# Engineering a nanobody against an *Aphanomyces* oxidoreductase domain

The target was an oxidoreductase FAD/NAD(P)-binding domain-containing protein from *Aphanomyces*.

Target sequence: MLGPQGSFGYSGVGTISLSPSVAARPVKDIAMVAAGSGITPMLTLINAVMRGSVFDTTKLTLIYCNRSPAHVIAKSTLAPLHNMFPGRFRWLNVLSTDGGGGGEKKEADDEDVKPFVVGSRLTRAMLEANLPPPSDQVCVVFCGPPSFDEFVGVELRALGYPWVHQF

Starting nanobody, numbered sequentially rather than by an antibody scheme: EVQLVESGGGLVQAGGSLRLSCAASGRTSSIKAMGWFRQAPGKERTFVARISLSDGSTYYADSVKGRFTISRDNAKNTVYLQMNSLKPEDTAIYYCAAEVDYGKTSFYAYWGQGTQVTVSS

This is the structural model for those sequences.
Amino acid sequence: MLGPQGSFGYSGVGTISLSPSVAARPVKDIAMVAAGSGITPMLTLINAVMRGSVFDTTKLTLIYCNRSPAHVIAKSTLAPLHNMFPGRFRWLNVLSTDGGGGGEKKEADDEDVKPFVVGSRLTRAMLEANLPPPSDQVCVVFCGPPSFDEFVGVELRALGYPWVHQF
Amino acid sequence: EVQLVESGGGLVQAGGSLRLSCAASGRTSSIKAMGWFRQAPGKERTFVARISLSDGSTYYADSVKGRFTISRDNAKNTVYLQMNSLKPEDTAIYYCAAEVDYGKTSFYAYWGQGTQVTVSS
């Protein structure tokens, strides 16, 4: 659990530790907001929650932002979870483009990316509509490029999430 | 260390108004925002309103927009929640909370003891 400055850890069965100075506490929902390579810490968390104890009923929501379907990585991990466990894992793709504007033919696995929104960047309204309502049993984590992190951090605090962590 | 003390709760008829106060004392310099949360019987504690202490910006849960107003008095280190057009669904214990940053984590670290608001039909 110890990192250089405050660390995020998942102890199983909906228990999260934040930093050495903050006691671990339970949640019912973990929301993840990621862009690009910011998916990497989310995959670690998804694995810990979904492959943990059979008694772990923690729900996960992933909003994953990319430029196009071709930029979405980890489809082989995300798609089976989304399809097999819809009551526990929800995956929402926000894409700036559908990938057709460059004239390139889509890769076969790009058809497995189910866009929630195309032609838009992430907005406050999307966060409000798709994340679990703010409560003391919800933790929201996010990771992406600096401008994404700045935007998401400001918006999540404004929306009243009492527990927000930037990877 | 920060202490938060709520006041102003009580029994009110539907359609009525109440004003809650939250006085903060102690080492308040680390607080980034103040918020109100509420807990109805058997429910989790949910967000109501937030005010930033740096720029005064406010945000409200959809269920209270247009009816509730959060404000602050910097001279008295006090935050208020004006609740108008109250509905029975607003019945809850209302908690004041203070948001701090711990590195890359924002967390409401300090909570008051709560004040009961009961709205009768």
């Amino acid at each position: 659990m110890l990192g250089p400055q405050g660390s995020f850890g998942y102890s199983g069965v909906g228990t999260i530790s934040l930093s050495p100075s903050v006691a671990a506490r339970p949640v019912k929902d973990i929301a993840m907001v990621a862009a690009g390579s910011g998916i990497t810490p989310m995959l670690t968390l998804i694995n810990a929650v979904m492959r943990g104890s059979v008694f772990d009923t923690t729900k996960l929501t992933l909003i994953y932002c990319n430029r196009s379907p071709a930029h979405v990585i980890a489809k082989s991990t995300l798609a089976p979870l989304h399809n097999m466990f819809p009551g526990r894992f929800r995956w929402l793709n926000v894409l700036s483009t559908d990938g057709g504007g460059g004239g390139e033919k889509k890769e076969a696995d790009d058809e497995d990316v189910k866009p929630f929104v195309v032609g838009s960047r992430l907005t406050r309204a999307m966060l409000e509509a798709n994340l679990p309502p703010p409560s003391d049993q919800v933790c929201v984590v996010f990771c992406g490029p600096p401008s994404f992190d700045e935007f998401v951090g400001v918006e999540l605090r404004a929306l009243g999430y009492p527990w927000v962590h930037q990877f | 260390e920060v202490q938060l003390v709520e006041s102003g709760g009580g029994l009110v008829q539907a359609g009525g108004s109440l004003r809650l106060s939250c006085a903060a004392s102690g080492r308040t310099s680390s607080i980034k925002a103040m918020g109100w949360f509420r807990q109805a019987p058997g429910k989790e504690r949910t967000f109501v309103a937030r005010i930033s202490l740096s720029d005064g910006s406010t945000y409200y849960a959809d269920s209270v927009k247009g009816r509730f107003t959060i404000s602050r008095d910097n001279a008295k280190n006090t935050v208020y929640l004006q609740m108008n057009s109250l509905k029975p669904e607003d019945t809850a214990i209302y908690y004041c909370a203070a948001e701090v940053d711990y590195g890359k984590t924002s967390f409401y670290a300090y909570w008051g003891q709560g004040t009961q608001v009961t709205v009768s039909s």

Every structure here was predicted, and every binding outcome was inferred from those structures rather than measured.

## CDR3 and the target's two ends

The first mutant, with isoleucine in place of Tyr102 and histidine in place of Lys104 in the binder's CDR3, was predicted to be a weaker binder than the starting design. Tyr102 had rested against target Val22, whereas isoleucine only grazed that residue and target Ser19. Histidine kept lysine's backbone hydrogen bond to target Gln166. Elsewhere, binder Arg50 lost its hydrogen bond to target Arg157, and binder Lys65 its salt bridge to target Glu128. Neither mutation could be blamed alone, and the starting design remained the incumbent.

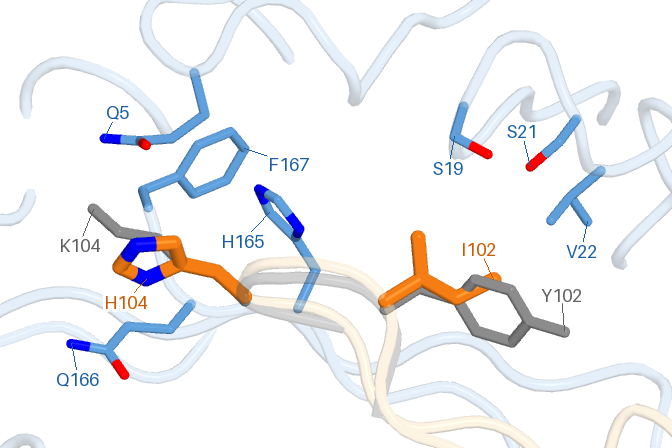
Isoleucine in place of Tyr102 and histidine in place of Lys104 near target Ser19, Val22 and Gln166, with old side chains gray, new ones orange and target residues blue. The close-ups each come from a single predicted structure, whose polar contacts are dashed; the text counts only contacts that most of the models share.

According to the prediction, tyrosine in place of Thr105 made the binder much worse at holding the target. Threonine had touched target Leu18 and hydrogen-bonded to target His165. Tyrosine carries its hydroxyl much farther from the backbone and may have been unable to keep that bond, but the mutant had no reliable pose to examine.

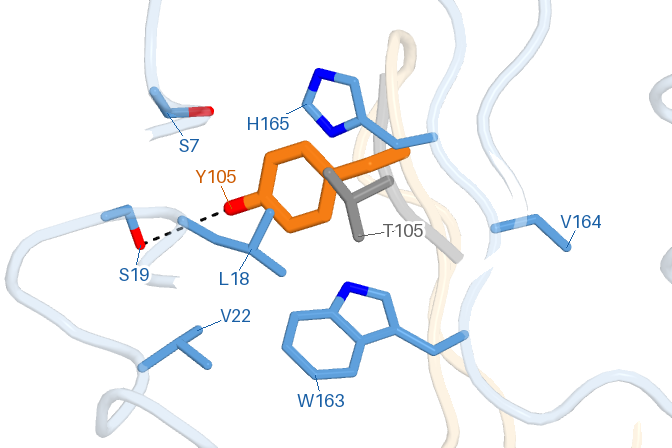
Tyrosine in place of Thr105, near target Leu18 and His165.

With serine in place of Thr105 and tyrosine in place of Phe107, predicted binding rose sharply. Serine kept the hydrogen bond to target His165 and added one to the backbone of target Leu18. The new ring still lay against target Leu18, Val22 and Trp163, while exchanging contact with Arg25 for Ser19. Although binder Lys65 lost its salt bridge, the pair gave a net gain, and both mutations were carried forward.

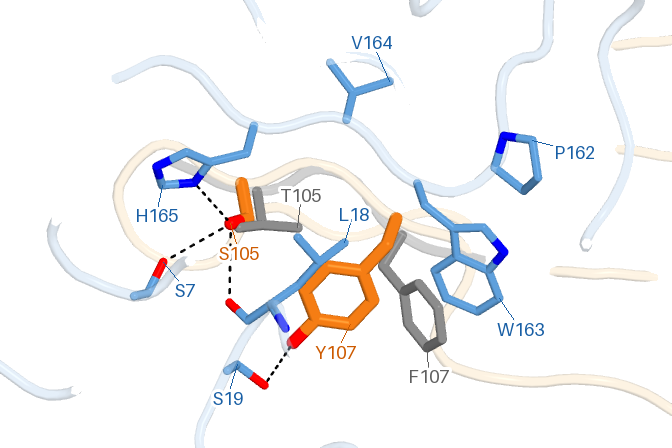
Serine in place of Thr105 and tyrosine in place of Phe107, near target Leu18, Trp163 and His165.

Isoleucine in place of Ser105 with tryptophan in place of Tyr108 amounted to a large predicted setback. Isoleucine lacks the hydroxyl that had bonded to target Leu18 and His165, and tryptophan enlarged a ring that had rested on target Pro162. The complex could not be modelled with confidence, and either mutation might have been responsible.

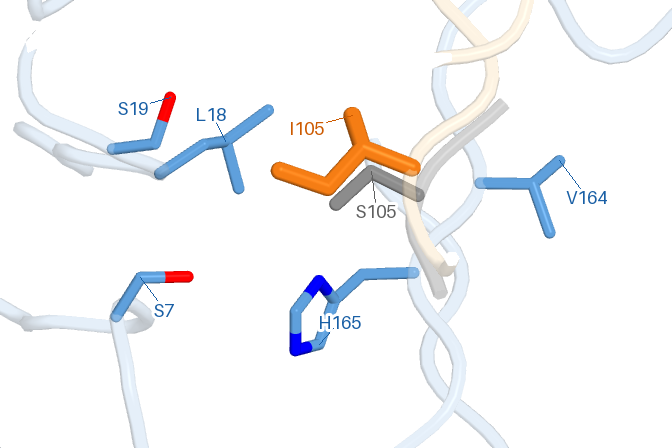
Isoleucine in place of Ser105, near target Leu18 and His165.

The binder with histidine in place of Tyr108 was a far weaker predicted hit than the incumbent. Tyrosine had both lain against target Pro162 and formed a backbone hydrogen bond with it. The mutant docked differently, with histidine making no consistent contact. Any residue but proline offers the same backbone groups, so the tyrosine side chain probably helped to position them.

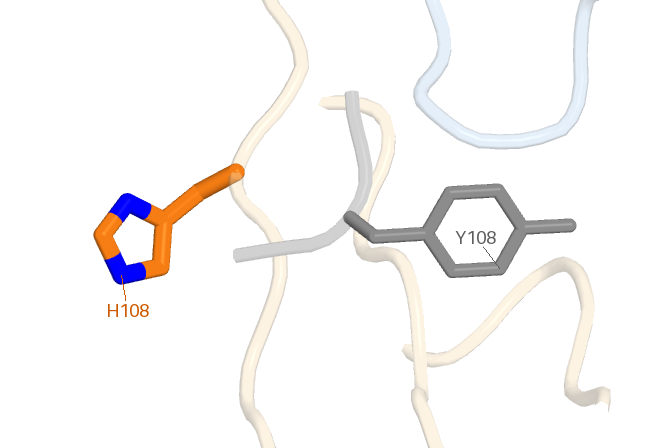
Histidine in place of Tyr108, with the incumbent superimposed on the mutant's pose.

## CDR3 beside target Arg157

Predicted binding was stronger with isoleucine in place of Asp101. Both side chains only brushed target Arg157, so the contacts did not explain the gain. Ile101 joined the incumbent.

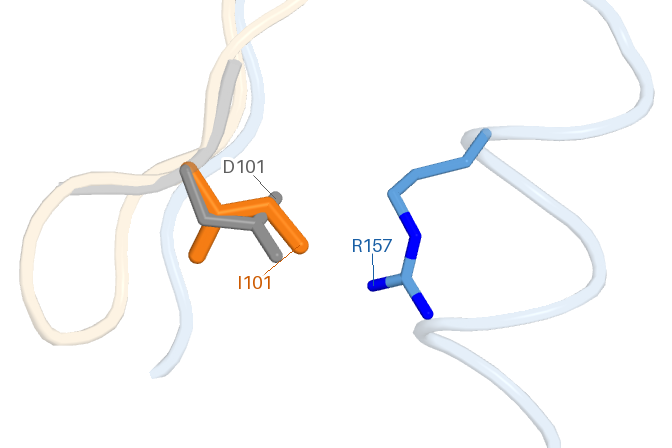
Isoleucine in place of Asp101, beside target Arg157.

As a variant of that incumbent, the mutant with arginine in place of Glu99 was predicted to be a far weaker binder. Glu99 had formed a salt bridge with target Arg157 in the starting design, although by now the two scarcely met. No dependable pose emerged for the mutant, plausibly because it brought two positive charges together.

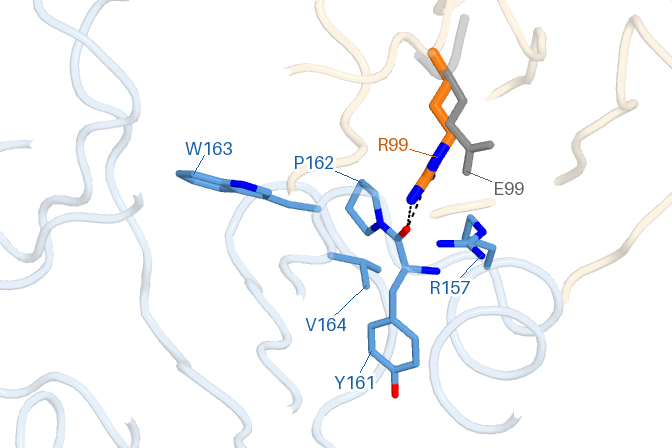
Arginine in place of Glu99, near target Arg157 and Tyr161.

## The aromatic contacts

The prediction was that tryptophan in place of Tyr107 made the binder much worse at holding the target. Tyrosine had contacted target Leu18, Ser19, Val22 and Trp163 and hydrogen-bonded to Ser19. Tryptophan lost that bond and the Leu18 contact, while binder Tyr102 parted from target Ser7 and Pro20. The larger ring apparently fitted this surface poorly, and the return of binder Lys65's salt bridge did not compensate.

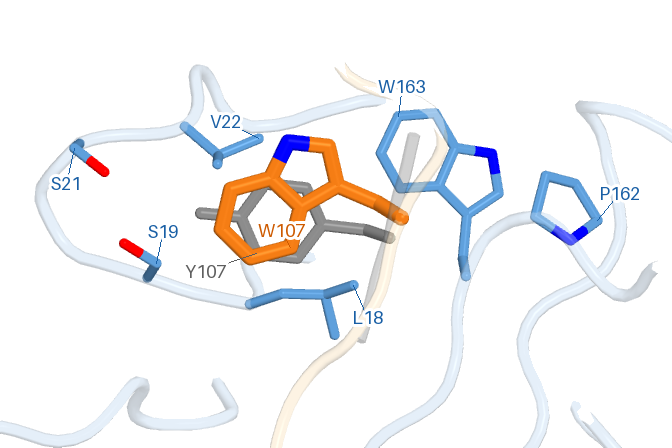
Tryptophan in place of Tyr107, near target Leu18, Ser19, Val22 and Trp163.

With phenylalanine back in place of Tyr107, predicted binding fell. The ring touched the same four target residues but could not hydrogen-bond to Ser19, and binder Tyr102 and Ser105 both lost contact with target Ser7. This reversal isolated the tyrosine hydroxyl, suggesting that it had supplied part of the earlier joint gain.

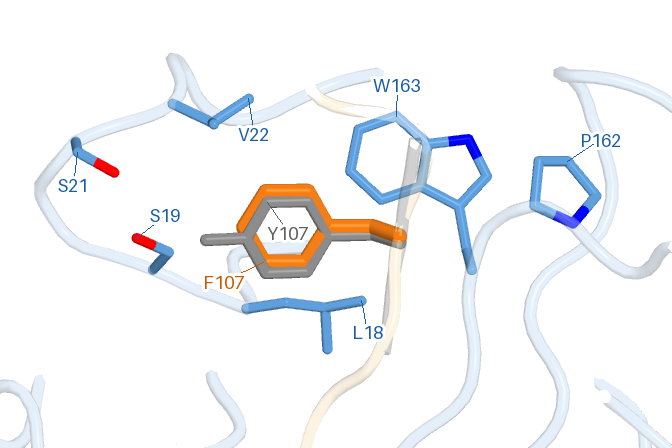
Phenylalanine in place of Tyr107, near target Ser19 and Trp163.

The computed verdict on methionine in place of Tyr108 was a large setback. No trustworthy pose was found. Methionine is hydrophobic but flexible, and it may have been a poor substitute for the flat ring against target Pro162.

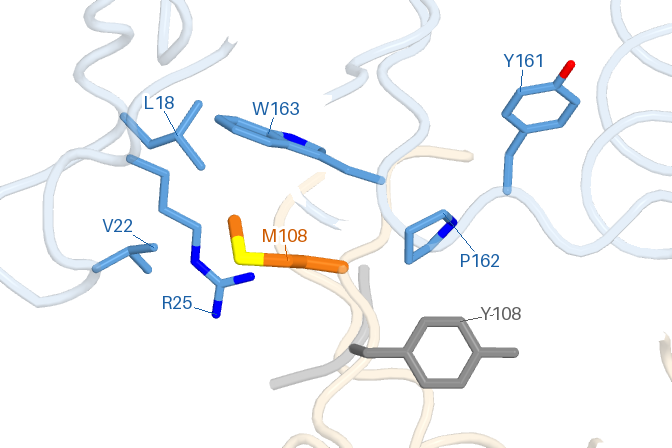
Methionine in place of Tyr108, near target Pro162 and Trp163.

The binder with tryptophan in place of Tyr59 and glycine in place of Ser105 was modelled as a far weaker hit than the incumbent. Tyr59, in CDR2, had hydrogen-bonded to target Glu128 and leaned on target Ala158 and Leu159. Ser105 had bonded to target Ser7, Leu18 and His165. Both hydroxyls disappeared together and the pose became uncertain, so their contributions could not be separated.

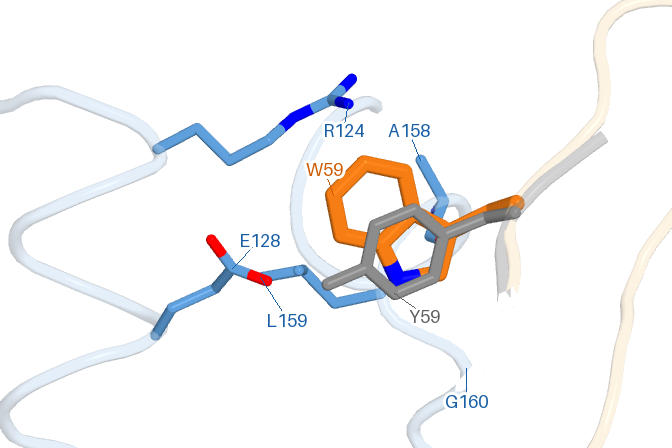
Tryptophan in place of Tyr59, near target Glu128, Ala158 and Leu159.

Computed binding was much weaker with lysine in place of Tyr108. The nanobody adopted another pose, in which lysine found no lasting partner. A flexible, charged chain seemed unable to reproduce tyrosine's fit against target Pro162.

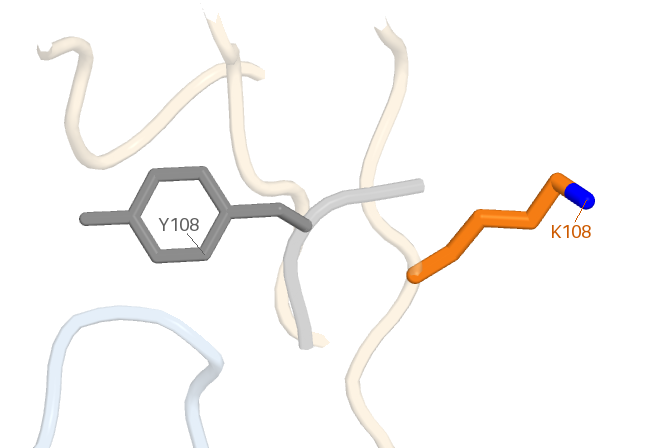
Lysine in place of Tyr108, with the incumbent overlaid on the mutant's pose.

## CDR3 along the target's Ser19 loop and Val164 strand

The mutant with glutamate in place of Tyr102 was predicted to be a stronger binder than the incumbent. Tyrosine had lain against target Ser7, Ser19 and Pro20, whereas glutamate hydrogen-bonded to target Ser19 and Ser21. A carboxylate readily accepts hydrogen bonds, which probably suited this serine-rich loop. Binder Ile101 also settled against target Arg157, while binder Tyr107 gave up its bond to target Ser19. Glu102 was carried forward.

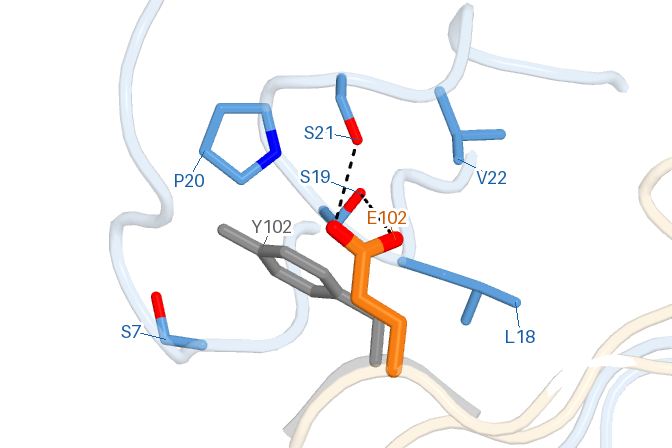
Glutamate in place of Tyr102, near target Ser19, Pro20 and Ser21.

According to the prediction, histidine in place of Ser106 made the binder worse at holding the target. It retained serine's contact with target Arg157 and backbone hydrogen bond to target Val164. It also added contacts with target Leu156 and Val164 and a bond to the backbone of target Tyr161. These additions did not explain the decline, though accommodating the ring may have carried a cost.

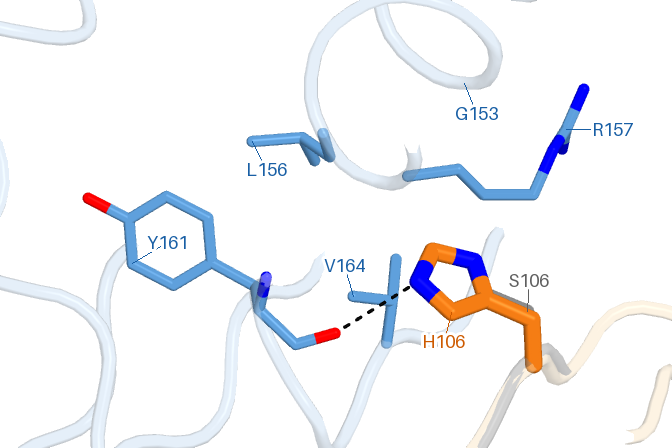
Histidine in place of Ser106, near target Leu156, Arg157, Tyr161 and Val164.

With valine in place of Tyr108, modelled binding fell steeply. The pose changed, and this position lost both its packing and its backbone bond with target Pro162. A short, branched side chain presumably could not cover the proline as tyrosine had.

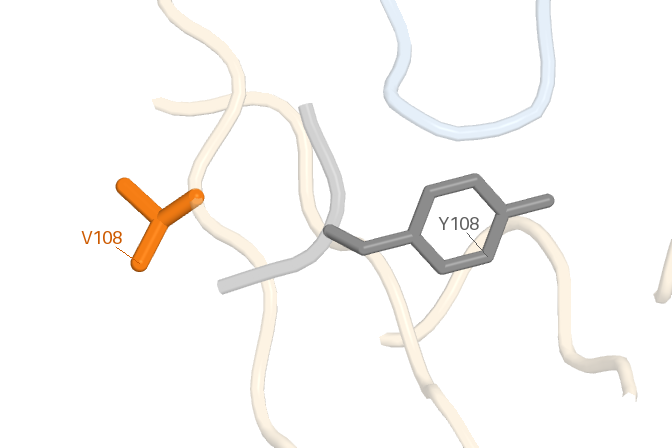
Valine in place of Tyr108, with the incumbent aligned to the mutant's pose.

Tyrosine in place of Arg50 with threonine in place of Ser105 was, in sum, a large predicted setback. In CDR2, tyrosine still touched target Arg157 and Ala158 and removed a positive charge near Arg157, but it lost the hydrogen bond to that residue's backbone. Threonine kept the bond to target His165 but merely touched target Leu18, which binder Tyr107 no longer reached. Each mutation thus removed a bond to the target's backbone, and either loss could have mattered.

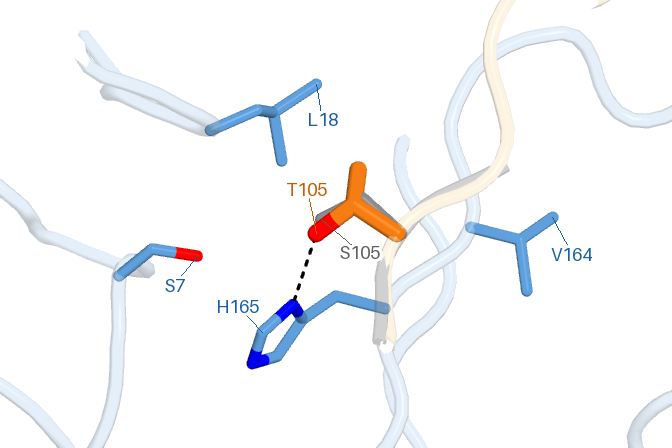
Threonine in place of Ser105, near target Leu18 and His165.

The binder with proline in place of Ile101 was expected to be a far weaker hit than the incumbent. Proline lost isoleucine's contact with target Arg157. Farther along the loop, binder Lys104 lost its backbone bond to target Gln166, and binder Ser105 switched from the backbone of target Leu18 to that of Gln166. Proline's restricted geometry had probably pulled CDR3 out of alignment.

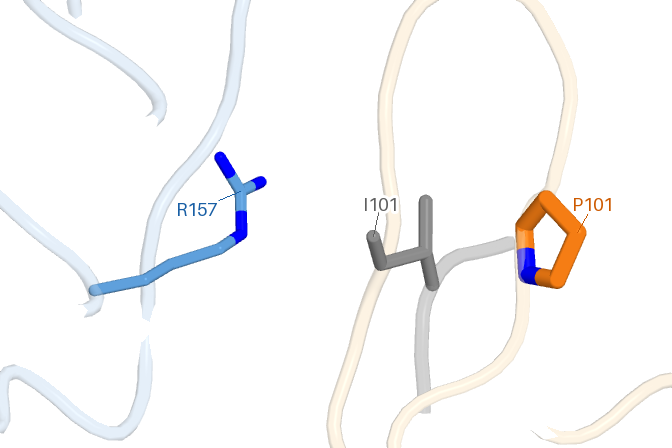
Proline in place of Ile101, beside target Arg157.

Predicted binding was weaker with phenylalanine in place of Ser105 and valine in place of Ser106. Valine preserved the contacts with target Arg157 and Val164. Phenylalanine found room against target Ser7, Leu18, Ser19 and His165, but serine's hydrogen bonds were gone, as was binder Tyr107's contact with target Leu18. Those losses offered a likely explanation, although neither mutation was tested alone.

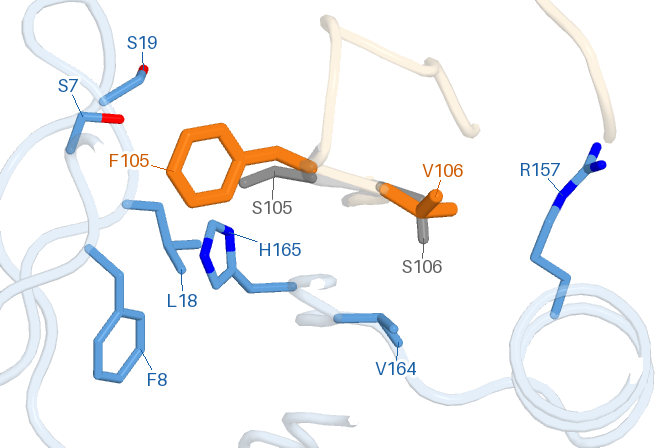
Phenylalanine in place of Ser105 and valine in place of Ser106, near target Leu18, Arg157 and His165.

## The whole interface

The best design combined Ile101, Glu102, Ser105 and Tyr107 and was predicted to bind far better than the starting nanobody.

Final sequence: EVQLVESGGGLVQAGGSLRLSCAASGRTSSIKAMGWFRQAPGKERTFVARISLSDGSTYYADSVKGRFTISRDNAKNTVYLQMNSLKPEDTAIYYCAAEVIEGKSSYYAYWGQGTQVTVSS

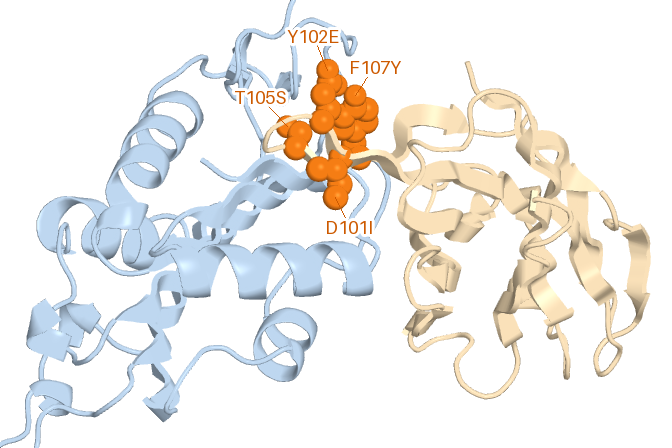
The final complex, with the target pale blue, the binder pale orange and side chains that differ from the start as orange spheres.

The predictions favored a CDR3 whose backbone at positions 104, 106 and 108 paired with target Gln166, Val164 and Pro162, respectively. Around that pairing, they preferred a small hydroxyl side chain at 105 for target Leu18 and His165, tyrosine at 107 for the hydrophobic patch around target Trp163, and glutamate at 102 for the target's serine-rich loop. Tyr108 outperformed every replacement tried. Near target Arg157, the favored binder residues were an acidic Glu99, a hydrophobic Ile101 and a small Ser106.

Outside CDR3, binder Arg50 and Tyr59 held the target's helices, though neither was mutated alone. The framework supplied untested contacts, including Phe37 on target Pro162, Phe47 on target Pro134 and Leu159, and salt bridges from Glu44 and Arg45 to target Lys28 and Asp136.

The predictions argued against arginine at binder position 99, proline at 101, histidine at 106, tryptophan at 107, and giving up Ser105 or Tyr108. Extra contacts from a larger side chain did not by themselves bring stronger predicted binding.